The target is a putative nickel-responsive regulator from Planctomycetota.

Target sequence: MGVVRFSVSLEGELLDQFNRYCSEQRFATRSEAVRQLLRERLTTHAWHSDCRDAAGTLTLVYDHHRPMLRDQLMELQHQHNDLVVSTLHAHLTHDICLEVILLRGPAGRLQQLAAQLRGLKGIFKGELVMAAADEATLAQTHSHRHETEDGSHAATAHHHEHGRDQARARGTRNSHPHE

Starting minibinder: GMSEKKKKKIKDIAIKVVAFLLAFLALFSDSGGDDDSYSSSSSFSYEELLKLALKAAEKTLKIIEEFLFN

All structures and binding effects here are computed predictions, not measurements, and may be mistaken.

## Design 1: G1S, F44Y, L52F

These three swaps are predicted to stabilize the complex. In the binder's loop, Phe44 only packs against the target, whereas the hydroxyl-bearing Tyr44 hydrogen-bonds to the backbone of target Asp53 and Ala55, though it gives up Arg104, Ala132 and Ala133. In helix 2, Phe52 keeps the leucine's contacts with target Ala55, Val129, Met130 and Ala131 and extends to Gly56 and Thr57. Residue 1 makes no steady contact either way. Both aromatic swaps plausibly help, but their shares cannot be separated. This design becomes the template, the best so far, on which further swaps are made.

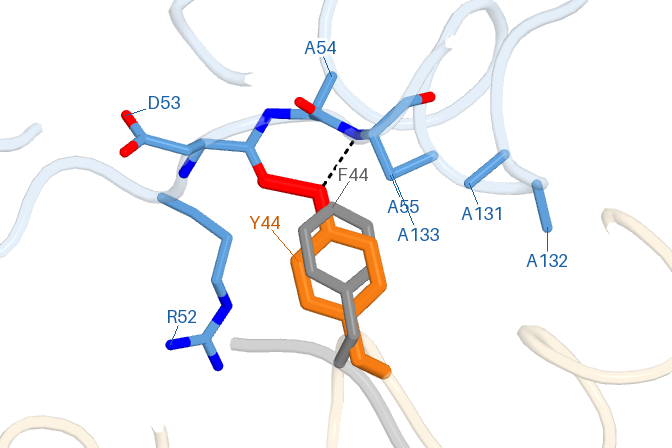
F44Y near target Arg52 to Ala55 and Ala131 to Ala133, with the old side chain gray, the new one orange and target residues blue. Here and below, any dashes link polar atoms that lie close in one sampled model; the text follows the consensus of the predictions, so the two can differ.

## Design 2: V17A, F20L, A56R

The prediction is a strongly destabilized complex, with no reliable pose. In the template's helix 1, Val17 touches target Leu88, and Phe20 covers Ser86, Thr87, Leu88, Val100 and Leu102. Shrinking both probably underfills this largely nonpolar patch. Arginine may also be too big to replace helix 2's Ala56, which lies against target Thr57 and Val129.

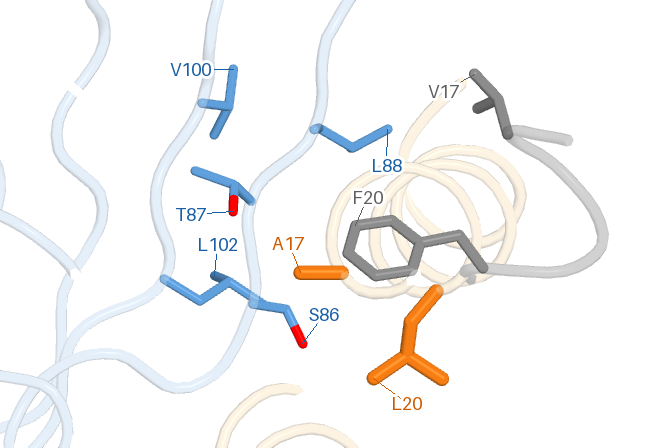
F20L and V17A with target Ser86, Thr87, Leu88, Val100 and Leu102.

## Design 3: D35A

Predicted stability is essentially unchanged. Neither aspartate nor alanine at this loop position holds a contact with the target, so the charge seems dispensable. The template keeps Asp35.

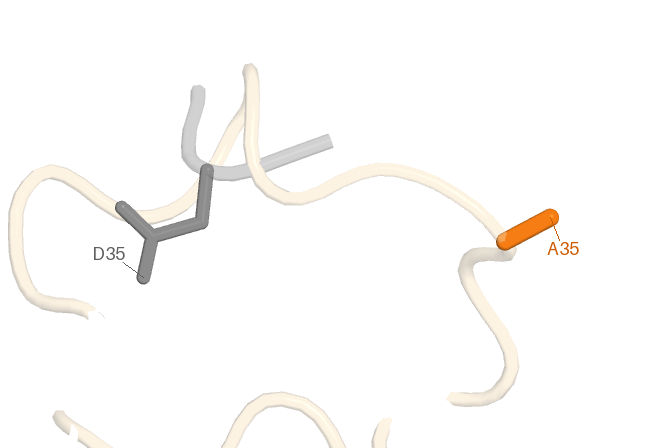
D35A, with the old binder overlaid on the new pose and no target residue close enough to draw.

## Design 4: S42R, F52T, T60H

This set is predicted to destabilize the complex severely, and no dependable pose emerges. Threonine likely cannot span the surface that Phe52 covers, from target Ala55 to Ala131. Further along helix 2, the bulkier histidine replaces Thr60, which hydrogen-bonds to target Thr59. Loop residue Ser42 has no steady contact to lose, so I suspect the helix swaps.

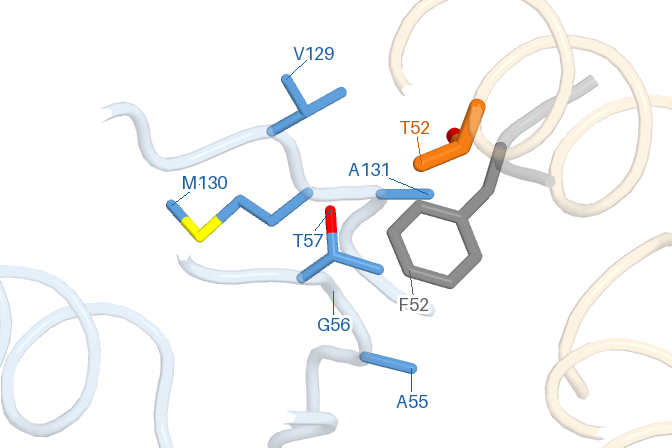
F52T with target Ala55 to Thr57 and Val129 to Ala131.

## Design 5: F20M, S43K, K59L

Together these leave the modelled stability about where it was. Met20 reaches the same target residues as Phe20, suggesting that a long, flexible nonpolar chain can stand in for the ring. Lys43 in the loop touches target Arg52, as the serine does. Leu59 in helix 2 preserves packing on target Glu127 and Val129 but forfeits the salt bridge to Glu127. Gains and losses could be cancelling, and none of the swaps is kept.

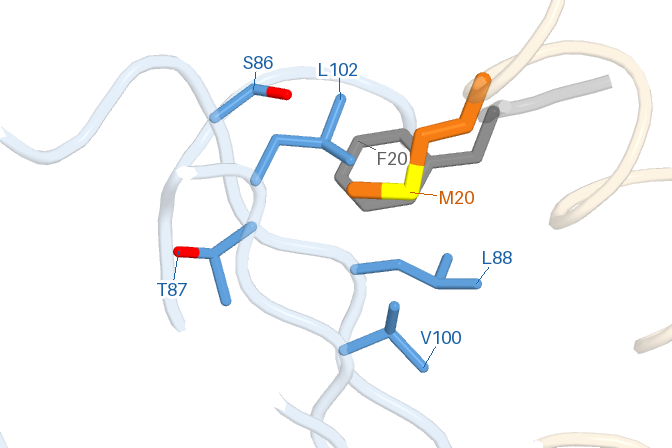
F20M against target Ser86, Thr87, Leu88, Val100 and Leu102.

## Design 6: K55F

This swap is predicted to destabilize the complex. Both side chains pack from helix 2 onto target Val129, so the ring finds no new partner. Meanwhile the binder's Tyr44 trades its backbone hydrogen bond with target Asp53 for one with Ala131. These contacts do not clearly explain the loss.

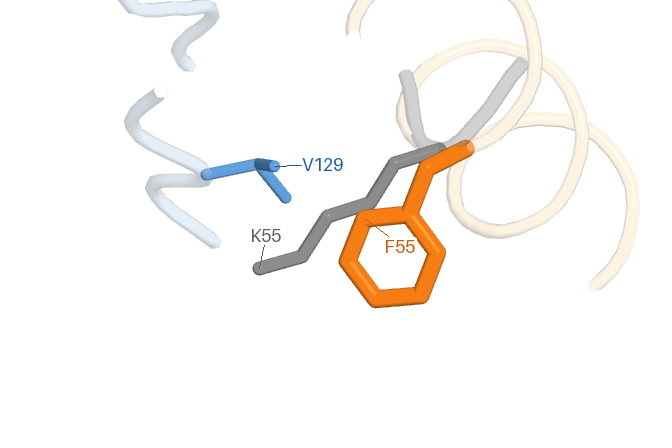
K55F beside target Val129, with the old binder overlaid on the new pose.

## Design 7: F20Y

Adding a hydroxyl here is expected to destabilize the complex. Tyr20 retains the phenylalanine's packing and even gains hydrogen bonds, to the side chain of target Ser86 and the backbone of Ser86, Thr87, Leu88 and Val100. However, the binder's Phe24 loses target Val85. Burying a polar group and disturbing that neighbor may cost more than the bonds return.

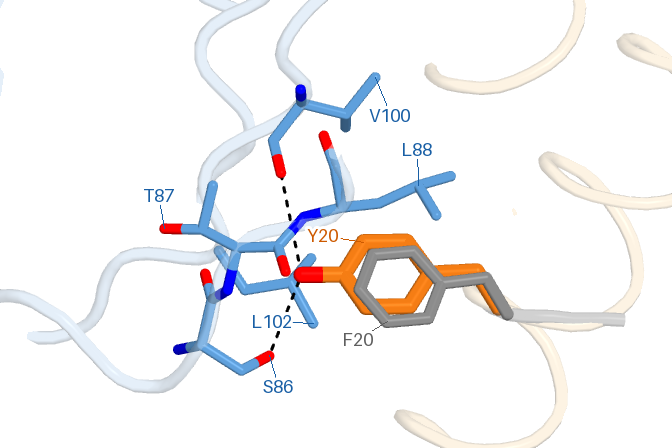
F20Y among target Ser86, Thr87, Leu88, Val100 and Leu102, with the old binder overlaid on the new pose.

## Design 8: E48N

The model predicts that this swap stabilizes the complex. Neither side chain at this helix 2 position contacts the target steadily, so the effect is probably indirect. The binder's Tyr44 gains a hydrogen bond to the side chain of target Asp53 and shifts its packing from Ala131 to Ala132. Removing a nearby negative charge may help the loop settle against that aspartate. Asn48 joins the template.

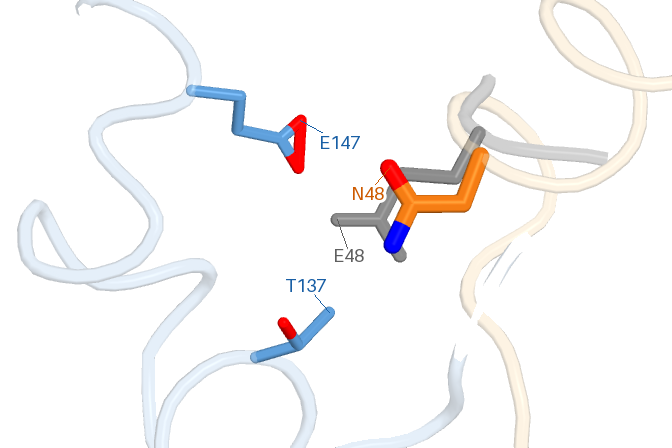
E48N with target Thr137 and Glu147, the old binder overlaid on the new pose.

## Design 9: A56P

A large destabilization of the complex is predicted. Pro56 still touches target Thr57 and Val129, but the pose moves: binder Ile13 leaves target Ala90, and Tyr44 loses hydrogen bonds to Asp53 and the Ala54 backbone. Proline lacks the amide hydrogen a helix needs, so it likely distorts helix 2 in the middle of its binding face.

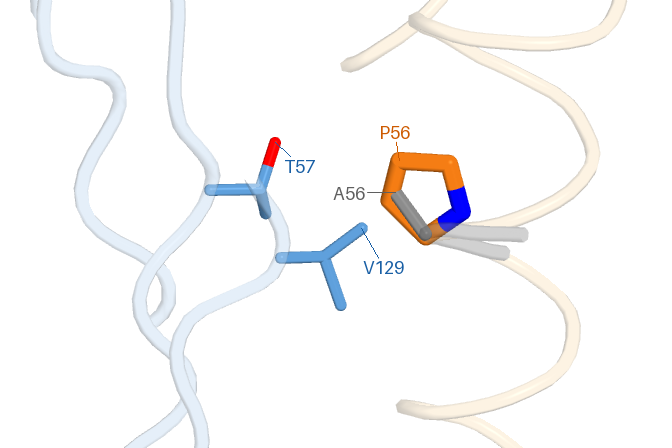
A56P next to target Thr57 and Val129.

## Design 10: K16R

This swap is predicted to have little effect on stability. Lys16 in helix 1 only grazes target Leu88, while arginine hydrogen-bonds to the His89 backbone. Binder Val17 loses its packing on Leu88, perhaps offsetting the gain. Lys16 stays.

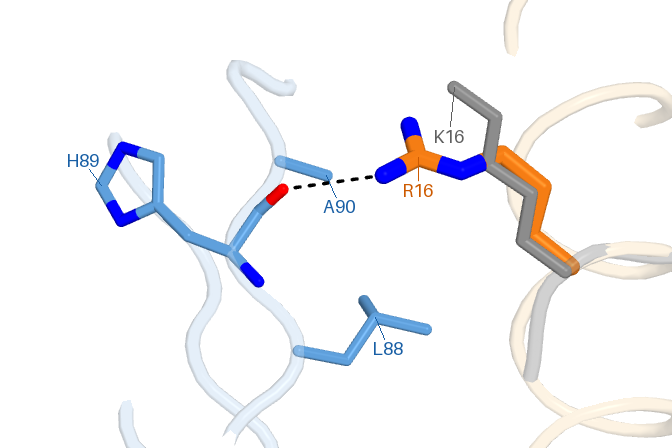
K16R near target Leu88, His89 and Ala90.

## Design 11: F20I, S42V, F52H

The trio is predicted to destabilize the complex sharply. Ile20 reaches only target Leu88 and Leu102. His52 gains a hydrogen bond to the target's Ala131 backbone but lets go of Ala55, Gly56 and Thr57. Val42 loses the serine's faint touch on Ala133. Binder Ile13 and Tyr44 also shed contacts. Thinner nonpolar coverage from both helices is the likeliest cause.

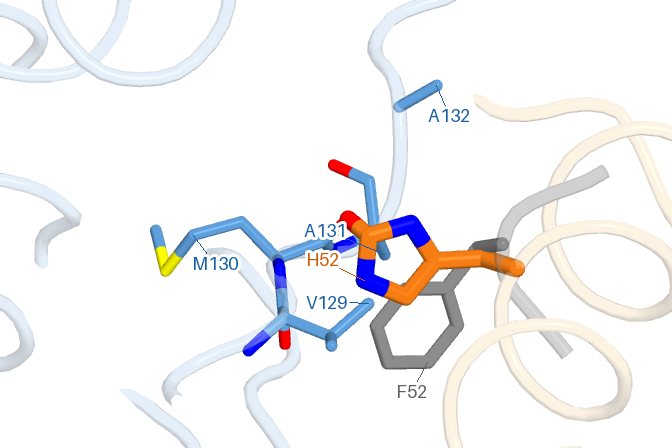
F52H by target Val129 to Ala132, with the old binder overlaid on the new pose.

## Design 12: S40L, S41A, L49M

Here the complex is predicted to be less stable. In the loop, Leu40 makes new contacts with target Asp53, Ala55 and Arg104, while Ala41 drops a glancing one with Leu138. Met49 in helix 2 newly brushes target Ala55 and Ala131. Yet binder Tyr44 loses its bond to the Asp53 side chain, so the added packing may compete with a more useful interaction.

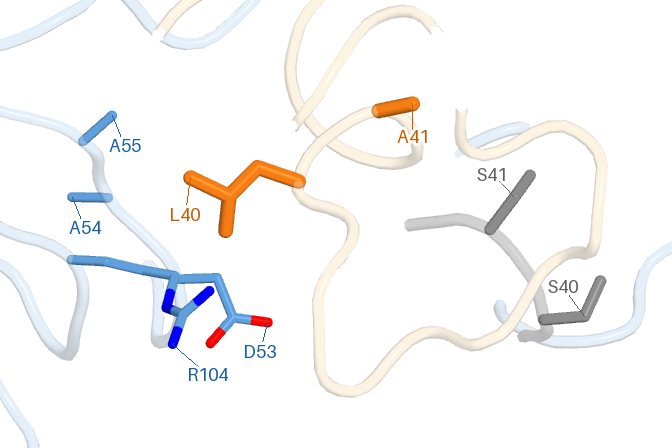
S40L and S41A near target Asp53 to Ala55 and Arg104, with the old binder overlaid on the new pose.

## Design 13: E66M

The swap comes out neutral for predicted stability. Glu66, near the end of helix 2, forms a salt bridge with target Lys125, and methionine offers no steady contact in its place. The bridge apparently adds little, as is common for exposed ion pairs. The template retains Glu66.

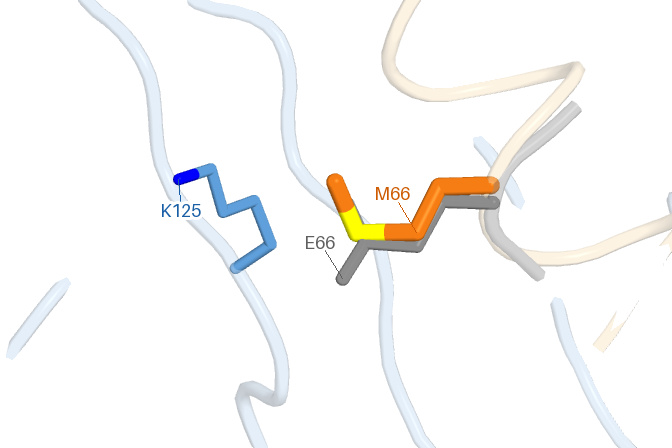
E66M with target Lys125.

## Design 14: F20W, S41W, K55Y

These aromatic swaps are predicted to destabilize the complex greatly. Trp20 adds target Ile101 and a hydrogen bond to Ser86, Trp41 moves onto target Ala55 and Arg104, and Tyr55 packs on Val129 as lysine does. But the pose shifts, parting binder Ala56 from Val129 and breaking Tyr44's bond to the Asp53 side chain. The extra bulk probably prevents a close fit, though no single swap can be blamed.

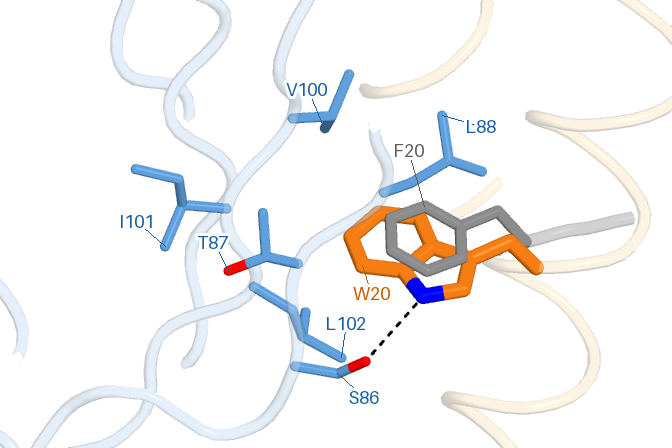
F20W with target Ser86 to Leu88 and Val100 to Leu102, the old binder overlaid on the new pose.

## Design 15: Y44Q

On its own, this swap is predicted to destabilize the complex heavily. Tyr44 hydrogen-bonds to the target's Asp53 side chain and the backbone from Asp53 to Ala55, and its packing extends to Ala132 and Ala133. Glutamine holds none of this. Hydrogen-bonding capacity alone seems insufficient without the ring's reach and flat surface.

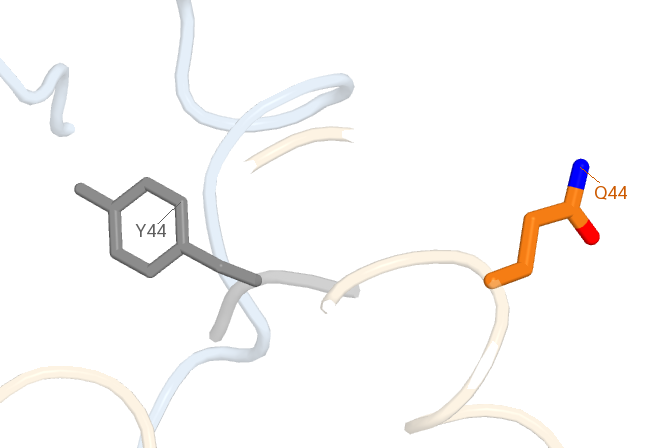
Y44Q, with the old binder overlaid on the new pose and no target residue near enough to draw.

## Design 16: Y38K

No appreciable change in stability is predicted. Neither Tyr38 nor lysine engages the target steadily from this part of the loop, which likely explains the tolerance. The swap is not carried forward.

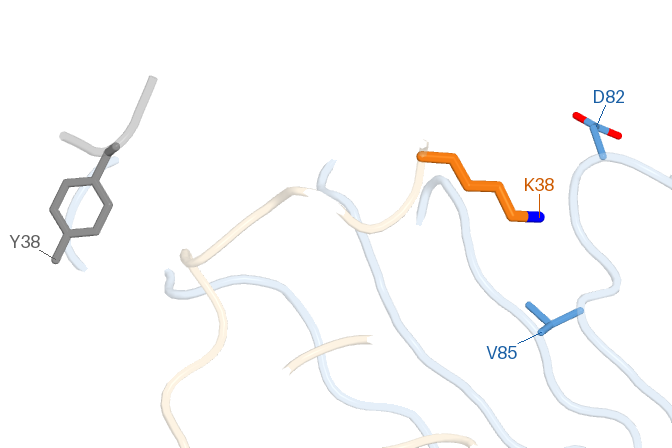
Y38K with target Asp82 and Val85.

## Design 17: N48Q, F52M, E66T

This combination is predicted to destabilize the complex. Met52 touches the same target residues as Phe52, Gln48 skims Ala131 and Ala132, and Thr66 gives up the Lys125 salt bridge. Binder Tyr44 loses its bonds to the target's Asp53 side chain and the Ala54 and Ala55 backbone, although Ser43 gains one to the Asp53 backbone. Since losing the bridge is tolerated with E66M, I suspect the swaps at 48 and 52 unsettle the tyrosine.

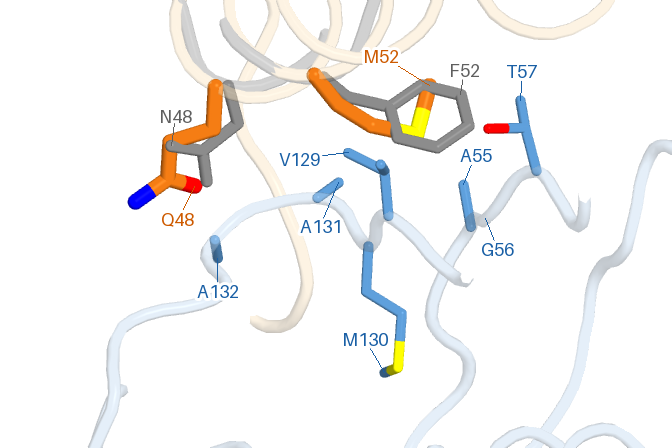
F52M and N48Q near target Ala55 to Thr57 and Val129 to Ala132, with the old binder overlaid on the new pose.

## The best design

Design 8, carrying G1S, F44Y, E48N and L52F, is the best overall. It is predicted to form a far more stable complex than the starting binder, and its interface is modelled with confidence.

Final sequence: SMSEKKKKKIKDIAIKVVAFLLAFLALFSDSGGDDDSYSSSSSYSYENLLKFALKAAEKTLKIIEEFLFN

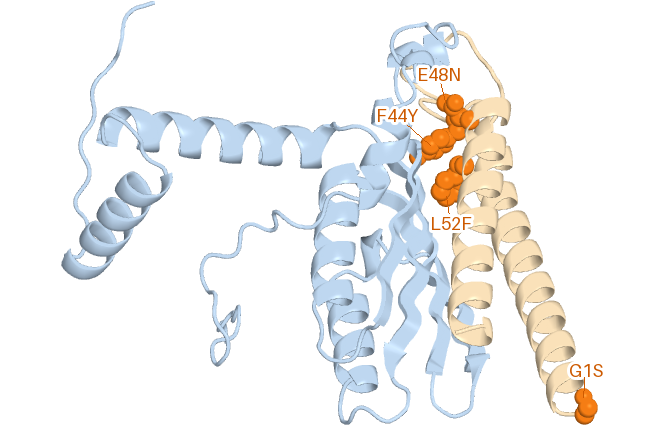
The final complex, with the target pale blue, the binder pale orange and side chains that differ from the start as orange spheres.

## What the target wants

The predictions favor two helices laying nonpolar side chains across the target's strands. In helix 1, binder Ile13, Val17, Phe20, Phe24 and Phe28 cover target Ala55, the stretch from Val85 to Leu92, and Val100 to Arg104. Position 20 does best with phenylalanine, or possibly methionine. Tyrosine is disfavored there, and leucine, isoleucine and tryptophan appear only in much poorer combinations.

In helix 2, the favored pattern is a broad nonpolar Phe52, a small, helix-friendly Ala56, and Thr60 hydrogen-bonded to target Thr59. Ile63, Ile64 and Phe67 extend the packing, though they are never varied. Lysine is preferred to phenylalanine at 55, while the salt bridges from binder Lys59 and Glu66 look optional.

In the loop, the predictions favor Tyr44 bonded to target Asp53 through Ala55, with asparagine rather than glutamate nearby at 48. Positions 35 and 38 tolerate the swaps tried. They argue against proline within helix 2, stripping the ring from 44, and adding bulk or hydrogen bonds that displace existing contacts.